How do you hold on to a protein surface that is mostly grease, with a few charges around its edge? The target here is an EthD domain-containing protein from bacteria, and the binder is an antibody Fv, a VH paired with a VL. The site combines helix residues such as L74, A75, P77, V83, V86 and P87 with strand residues L6, F96 and Y98, while R67, E71 and E72 add charge. Nonpolar side chains should suit the middle, but they have to fit, and any polar group buried there needs a partner. Every structure and every outcome described here is computed, a reasonable guess from a structure prediction model and not a measured result, so whether any of these designs really binds is unknown.

Target sequence: MTVYRLTVLYGHPKDPKAFDEYYETVHLPLARKMEGFTGWTIGKCEPLVAGDVPPYYMVVGLYAETRERIEEILATPAGQAAVADVPNFATGGAWFTYHEEKVEVPLTLG
Starting VH and VL: VH: EVQLQESGAELMKPGASVKISCKATGYNFEFYFTEWIKQRPGHSLEWIGEILAILGITYYNEKVKGKVTFTADASSNTAYMQLSSLTSEDSAVYYCARGEGGTFYWGQGTTLTVSS VL: DIELTQSPATLSVTPGDSVSLSCRASQSVGNYLHWYQQKSHESPRLLIKYANQLESGIPSRFSGSGSGTDFTLSINSVETEDFGVYFCQQNDALPITFGGGTKLDIK

Co-folded model of the target and the binder:
């Protein structure tokens, strides 16, 4: 079985505490106005070895049935606002990539 | 104020192609939709379509499918609209605009005249 | 396609008069309705966004109202610089569409 995902990678910000606060209190409220994703995940990146710096700061997954559906959601007024807000907090940069994911083992949420 | 500078007026022959540019300054160009709009004397404004460079999203009005191609160059903050197989019905003022939540901040327009 | 019908097509007024311009949508667009002014030989200028939100830098004599299918742009005490064409625009659904415009003639 497969799912479709847009991955957002955020680079290490100049001020991680400011990034986290803005993301939680400003960006997510804007982004949550988007409707139609079948999944939405957010994860802070951790180093492989304690004390190291991982390549990216945070990764976001946005899921839908097709790439076209993701693009449609992003073109709505809410989607446009969410994308336009990224430069206001992503001081370490942001990268976007589309991909289809083959589900080898389904997620199990407790 | 949004600043969009379009390429200058074009005089073209039927059957040719033209590429209109729209250079953006003063904002994070690739994170906003760039809109394209056609205005002919005596006709309503016509939305041609839009491009969002950072995410590779393009939408075209079905009425112009096959006529128009959008591209963007993030390094130069410039969007492009190419019109192919020009006819006299393509004579118009073409605007680019910065989209912001579905509202438009317009460039100065490019006048295209297609005549034999 | 969502059709936007503007009325009247032309409206002639004396400076100081107050006017209302109508935009009617063929189906509900919620509050995703915006108003622009276009003066002769100029590009359109955003006046009102989301039915009733005045754009920064626009004089307070302009206001917008309505939702769904019926929308109004009001100009309180028209000034000579207000002449031109006024367009409504929706972005509730693609394709984005515009009304046919109302020409405001002063004098």
């Amino acid at each position: 079985m497969t799912v479709y995902r847009l991955t957002v990678l955020y680079g290490h910000p100049k001020d991680p505490k400011a990034f986290d606060e803005y993301y939680e209190t400003v960006h997510l409220p804007l982004a949550r106005k988007m409707e139609g994703f079948t999944g939405w995940t957010i994860g802070k990146c951790e180093p492989l070895v304690a004390g190291d710096v991982p390549p990216y700061y945070m990764v976001v997954g946005l899921y839908a049935e097709t790439r076209e559906r993701i693009e449609e959601i992003l073109a709505t007024p809410a989607g446009q606002a969410a994308v336009a807000d990224v430069p206001n907090f992503a001081t370490g940069g942001a990268w976007f990539t589309y991909h289809e994911e083959k589900v080898e083992v389904p997620l199990t949420l407790g | 104020e949004v600043q969009l500078q379009e390429s200058g007026a074009e005089l073209m022959k039927p059957g040719a192609s033209v590429k209109i540019s729209c250079k953006a300054t003063g904002y994070n160009f690739e994170f906003y939709f760039t809109e394209w709009i056609k205005q002919r004397p005596g006709h309503s404004l016509e939305w041609i379509g839009e491009i969002l460079a950072i995410l590779g999203i393009t939408y075209y009005n079905e009425k112009v499918k096959g006529k128009v191609t959008f591209t963007a160059d993030a390094s130069s903050n410039t969007a492009y609209m190419q019109l192919s197989s020009l006819t006299s019905e393509d004579s118009a003022v073409y605007y680019c605009a910065r989209g912001e939540g579905g509202t438009f901040y317009w460039g100065q327009g490019t006048t295209l005249t297609v005549s034999s | 396609d969502i059709e936007l019908t503007q009325s009247p097509a032309t409206l002639s007024v004396t400076p100081g008069d107050s006017v209302s311009l109508s935009c009617r949508a063929s189906q509900s667009v919620g509050n995703y309705l915006h108003w622009y002014q276009q003066k002769s030989h100029e590009s359109p200028r955003l006046l009102i966004k989301y039915a009733n939100q005045l754009e920064s830098g626009i004089p307070s004599r302009f206001s917008g109202s309505g939702s769904g299918t019926d929308f109004t742009l009001s100009i309180n005490s028209v000034e000579t610089e207000d002449f031109g064409v006024y367009f409504c625009q929706q972005n509730d659904a693609l394709p984005i569409t515009f009304g046919g415009g109302t020409k405001l003639d002063i004098k």

Residues are numbered sequentially along each chain, not by an antibody scheme. In the starting design, VH does most of the work: its first two CDR loops cover the greasy surface, and the backbone of G101 and G102 in CDR-H3 hydrogen-bonds to target Q80. VL adds Y32, which sits against target P77.

Can the edges of the interface take more polarity? The first round pairs VH L52Q in CDR-H2 with VL Y32E in CDR-L1. The pair is disfavored by the calculation, and the parent sequence stays as it is. VH L52 packs against target V83 and VL Y32 against target P77; glutamine and glutamate keep only marginal contact with them. Polar or charged side chains probably suit these nonpolar neighbors poorly, though the round can't say which mutation costs more.

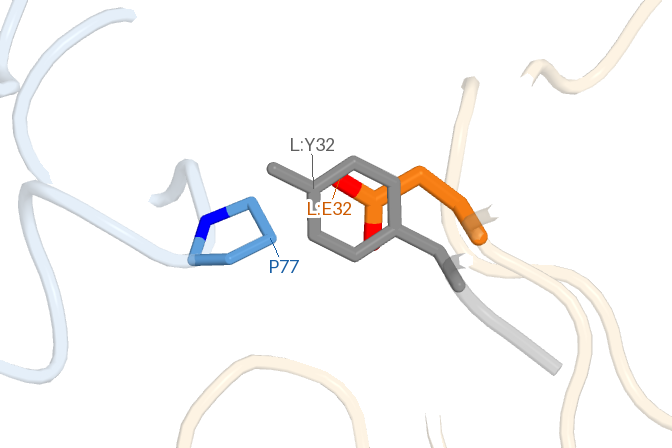
Close-up of VL Y32E beside target P77, with the old side chain in gray, the new one in orange and the target in blue. The close-ups each come from a single predicted structure, whose polar contacts are dashed; only those that persist from model to model count as bonds in the text.

What if the middle of CDR-H2 becomes bulkier and gains a charge, with VH L55Y and G56R together? The modelled interface deteriorates badly, and the parent is kept. L55 nestles among target L6, L74, V83 and F96, and its backbone hydrogen-bonds to Y98, while G56 only grazes R67 and E71. The model can't settle on a placement for the variant, so there are no new contacts to read. Tyrosine may be too large for the leucine's place, but arginine could share the blame.

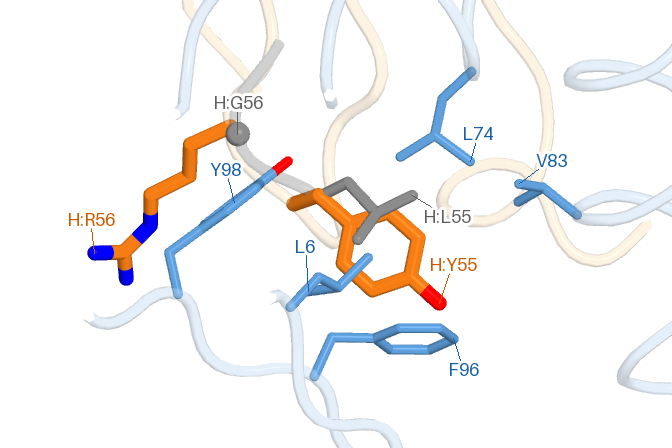
Close-up of VH L55Y and G56R, laid onto the parent's pose, near target L6, L74, V83, F96 and Y98.

Does CDR-H1 need its aromatic rings? VH F31T and Y32L remove two at once. This is expected to reduce affinity severely, so neither mutation is carried forward. In the parent, F31 covers target V86, P87 and F96, and Y32 rests on A84. With both replaced, the prediction no longer gives a trustworthy binding mode. Threonine is smaller and more polar than phenylalanine, a likely handicap on this surface, but the two changes can't be judged separately.

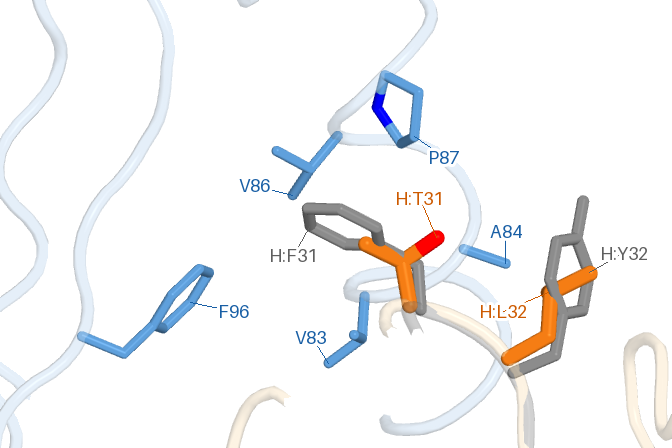
Close-up of VH F31T and Y32L near target V83, A84, V86, P87 and F96.

Is a hydrogen bond always worth keeping? VH Y59F, at the end of CDR-H2, removes a single hydroxyl. It comes out ahead in the prediction and joins the parent sequence. The tyrosine side chain hydrogen-bonds to the backbone of target E71 and E72 and packs on A75. Phenylalanine gives up that bond but lies against all three residues. Perhaps the hydroxyl cost more to bury than its bond returned.

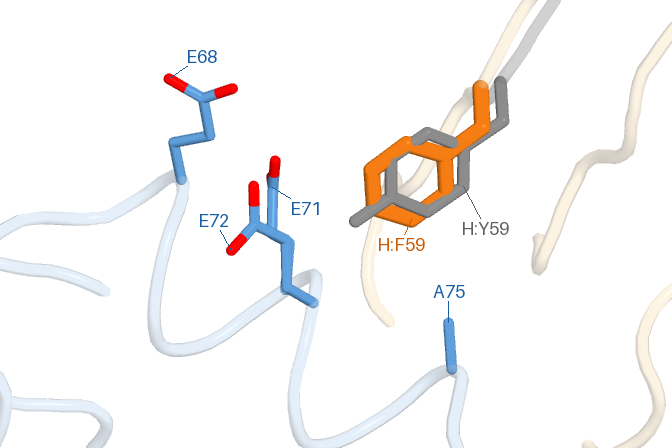
Close-up of VH Y59F near target E68, E71, E72 and A75.

What happens if that hydroxyl returns while a neighbor turns polar? This round combines VH F59Y with I57T. The calculation strongly disfavors it, and the parent keeps F59 and I57. I57 packs on target E71 and L74, and the model loses confidence in the whole arrangement once both residues change. There is a useful clue here: restoring Y59 recreates the starting design at that position, and the starting design had a clear pose. Suspicion therefore falls on I57T, which swaps a greasy side chain for a smaller, more polar one.

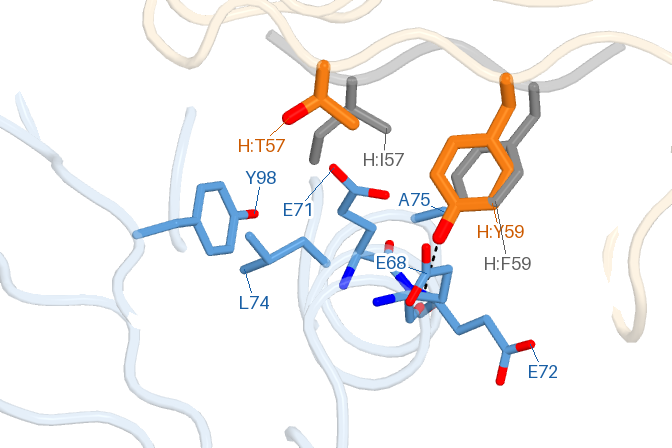
Close-up of VH F59Y and I57T near target E68, E71, E72, L74, A75 and Y98.

Can small side chains help where the CDR3 loops meet the target? VH G101A adds a methyl group in CDR-H3, and VL N91A trims an amide in CDR-L3. Together they are expected to enhance affinity, and both enter the parent sequence. A101 now packs on target P77 while its backbone still hydrogen-bonds to Q80. VL residue 91 only skims P77 before and after. The new methyl contact is a plausible source of the gain, but the pair was never split.

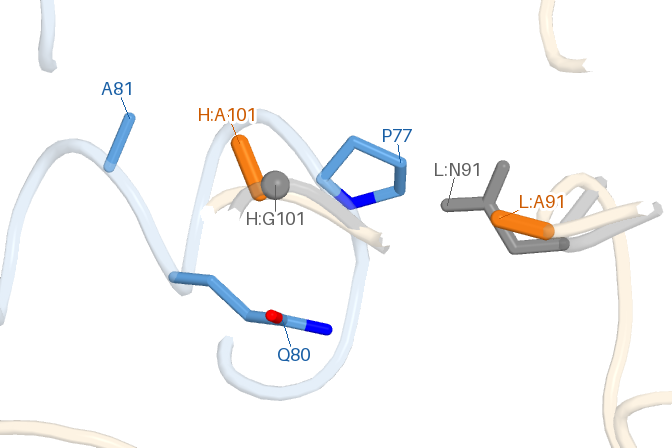
Close-up of VH G101A and VL N91A near target P77, Q80 and A81.

Would a negative charge on CDR-L3 matter? VL A93E tests that, and the prediction sees essentially no difference, so the parent stays put. Neither the alanine nor the glutamate has a lasting contact with the target. This position seems to lie outside the working interface, which would explain why even a new charge goes unnoticed.

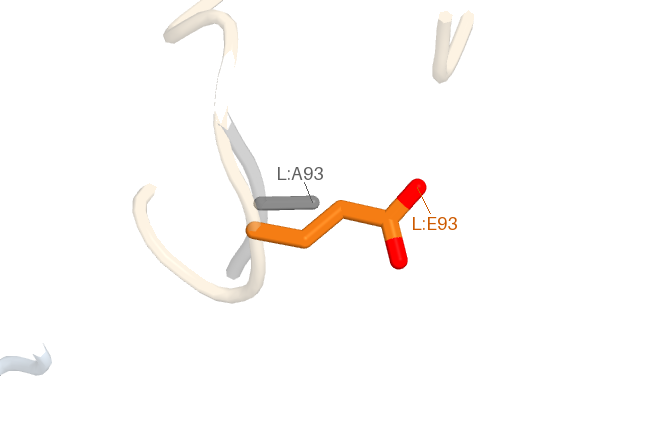
Close-up of VL A93E, with no target residue near enough to be drawn.

Could a larger aromatic side chain grip the strand better? VH I54Y puts one in CDR-H2, facing target F96. The variant falls far behind in the prediction and is dropped. On its own, the new residue looks good: Y54 still packs on F96 and adds a hydrogen bond to the backbone of A94. Around it, though, F31 loses V83 and F96, and L55 loses L6. The extra bulk probably disturbs neighbors that matter more than the bond gained.

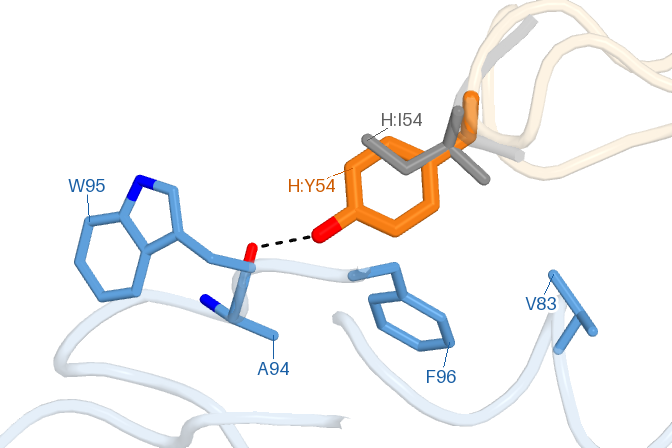
Close-up of VH I54Y near target V83, A94, W95 and F96.

Are two more aromatic residues replaceable by leucine? This round joins VH F104L in CDR-H3 with VL Y32L in CDR-L1. The prediction barely moves, and the parent is retained. F104 doesn't touch the target in either form. VL L32 still packs on target P77, although VH A101 loses its own contact there. Leucine is nonpolar, so it can plausibly stand in for the tyrosine against a proline, but an effect from one mutation could be masking the other.

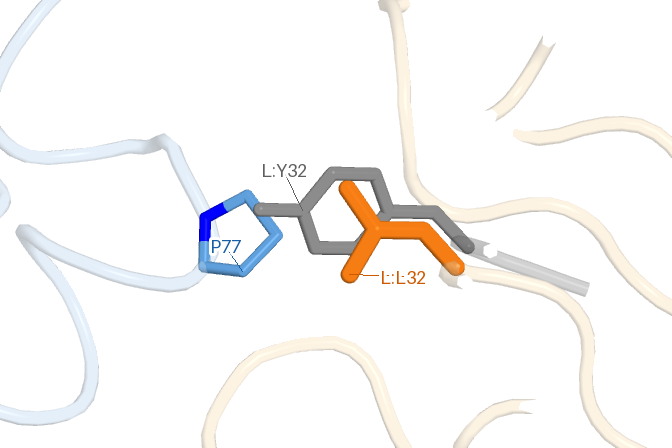
Close-up of VL Y32L beside target P77.

Was tyrosine's hydroxyl the trouble at VH position 54? I54F keeps the ring without it. This mutation also comes out behind, if less drastically than I54Y, and I54 remains. F54 packs on target F96 just as the isoleucine did. Its neighbors suffer again: F31 loses F96, and L55 loses L6 and V83. Since both aromatic replacements upset the same neighbors, size looks like the shared problem.

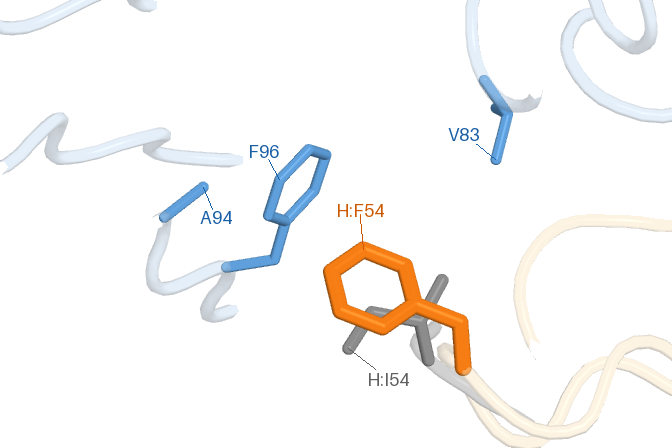
Close-up of VH I54F near target V83, A94 and F96.

Can VH position 56 carry a negative charge near target R67? G56E, in CDR-H2, asks this without touching L55. The calculation is indifferent, and the parent is unchanged. The glutamate makes no more than the glycine's light contact with R67 and E71. Next door, L55 swaps its backbone hydrogen bond to Y98 for packing against that residue. With one positive and one negative target residue nearby, attraction and repulsion may roughly cancel.

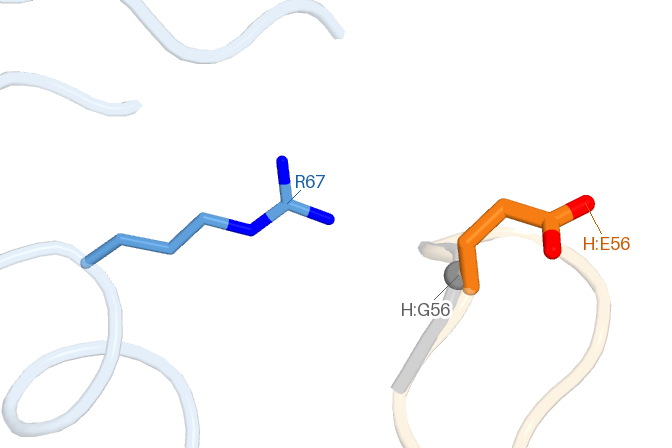
Close-up of VH G56E near target R67.

If a methyl group fits at VH position 101, would a larger greasy side chain do more? A101L puts it to the test. The modelled interface deteriorates, and alanine is kept. The backbone hydrogen bond to target Q80 survives, but the side chain leaves P77 and packs on Q80 and A81 instead. Leucine is probably too big for the spot that alanine fills.

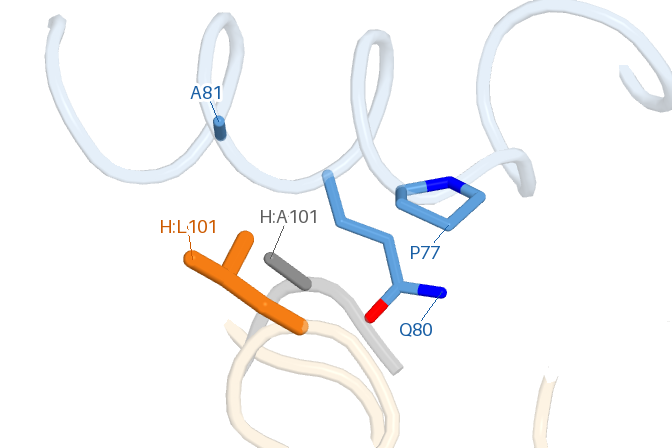
Close-up of VH A101L near target P77, Q80 and A81.

Do small changes to the VH loops register at all? N28P in CDR-H1 and G99A in CDR-H3 change together. The pair is favored by the calculation, and both are carried forward. Yet the contacts look the same as before: residue 28 still packs on target P87, and residue 99 still only brushes Q80. The contact picture therefore doesn't explain the improvement, and neither mutation can claim it alone.

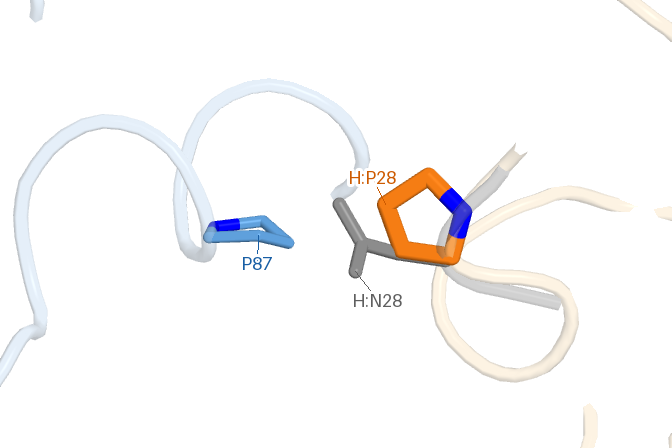
Close-up of VH N28P beside target P87.

Must VH positions 33 and 59 both be aromatic? F33M in CDR-H1 and F59V in CDR-H2 remove both rings. The prediction calls it a draw, so the parent keeps its phenylalanines. M33 holds on to target A75 and Q80 but gives up L74, which L55 picks up. V59, being smaller, loses its steady contacts with E71, E72 and A75. The rings seem replaceable here, though one change may be offsetting the other.

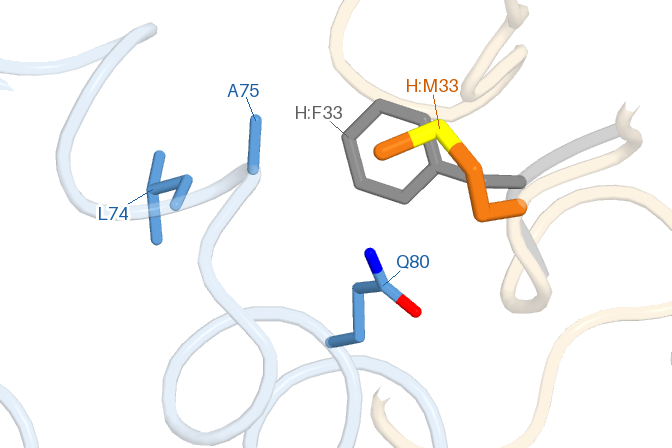
Close-up of VH F33M near target L74, A75 and Q80.

Can the center of CDR-H2 accept a positive charge? VH L55K arrives with A99G, which undoes an earlier change. The pair is expected to reduce affinity drastically, and the parent holds. L55 packs on target L6, V83, F96 and Y98, with its backbone bonded to Y98; for the variant, no dependable pose emerges. Earlier parents carried G99 without such a collapse, so L55K is the likelier culprit. A charged lysine is a poor match for so greasy a setting.

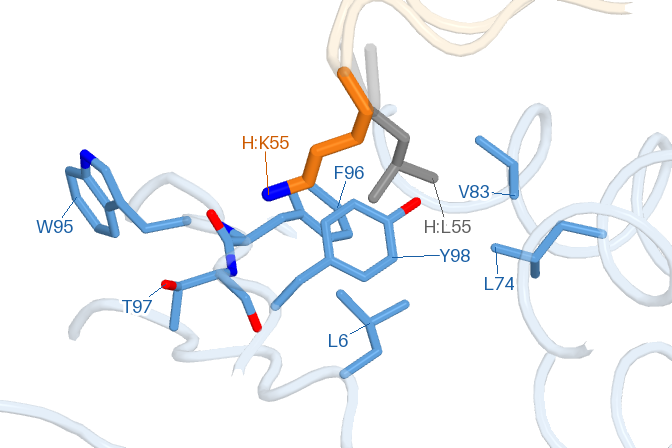
Close-up of VH L55K, laid onto the parent's pose, near target L6, L74, V83, W95, F96, T97 and Y98.

How much does VH F31 matter by itself? F31S changes that residue alone. It is disfavored by the calculation, and phenylalanine stays. F31 spreads over target V83, V86, P87 and F96, whereas serine keeps only P87. A small, polar side chain probably can't cover this nonpolar patch.

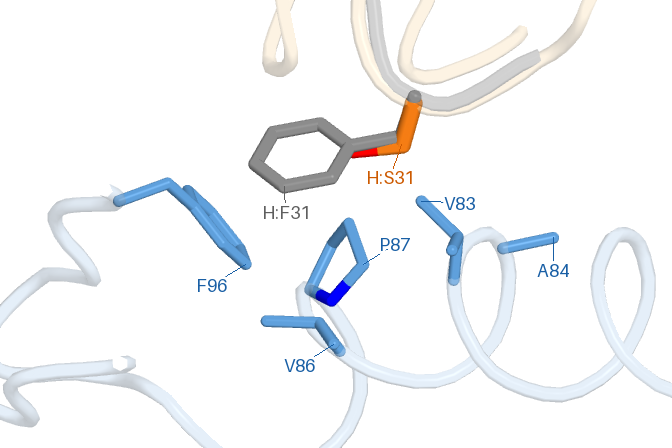
Close-up of VH F31S near target V83, A84, V86, P87 and F96.

The best design overall is therefore the parent that carries VH N28P, Y59F, G99A and G101A with VL N91A. It is predicted to be far better than the starting design.

Final VH and VL: VH: EVQLQESGAELMKPGASVKISCKATGYPFEFYFTEWIKQRPGHSLEWIGEILAILGITFYNEKVKGKVTFTADASSNTAYMQLSSLTSEDSAVYYCARAEAGTFYWGQGTTLTVSS VL: DIELTQSPATLSVTPGDSVSLSCRASQSVGNYLHWYQQKSHESPRLLIKYANQLESGIPSRFSGSGSGTDFTLSINSVETEDFGVYFCQQADALPITFGGGTKLDIK

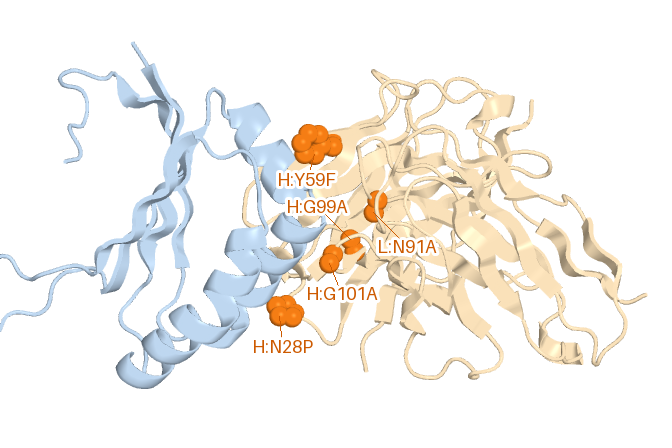
The whole final complex, with the target in pale blue, the binder in pale orange and the side chains that differ from the start as orange spheres.

What does this target want from a binder? Above all, the predictions favor a well-fitted nonpolar surface on VH. F31 is the clearest case: serine alone weakens the modelled interface, and threonine fares badly alongside Y32L. At L55, keep leucine, since both tyrosine and lysine coincide with a collapse, though each came with a second mutation. I57 also looks worth keeping greasy, and L52 probably is too, but its only test was shared.

Size matters as much as greasiness. I54 does better than either phenylalanine or tyrosine, even when the tyrosine gains a hydrogen bond. At position 101, alanine appears to suit the space beside target P77, while leucine overshoots it. The backbone hydrogen bonds from CDR-H3 to target Q80 are probably worth preserving as well.

Position 59 favors phenylalanine over tyrosine, and valine may be tolerated, so losing the hydroxyl matters more clearly than keeping the ring. On VL, residue 32 should probably stay nonpolar or aromatic against P77: leucine passes in company, while glutamate belongs to a losing pair. VH G56 and VL A93 tolerate glutamate without benefit, which makes them poor places to look for affinity. The things to avoid are polar or charged side chains in the greasy center, and extra bulk beside residues that already fit.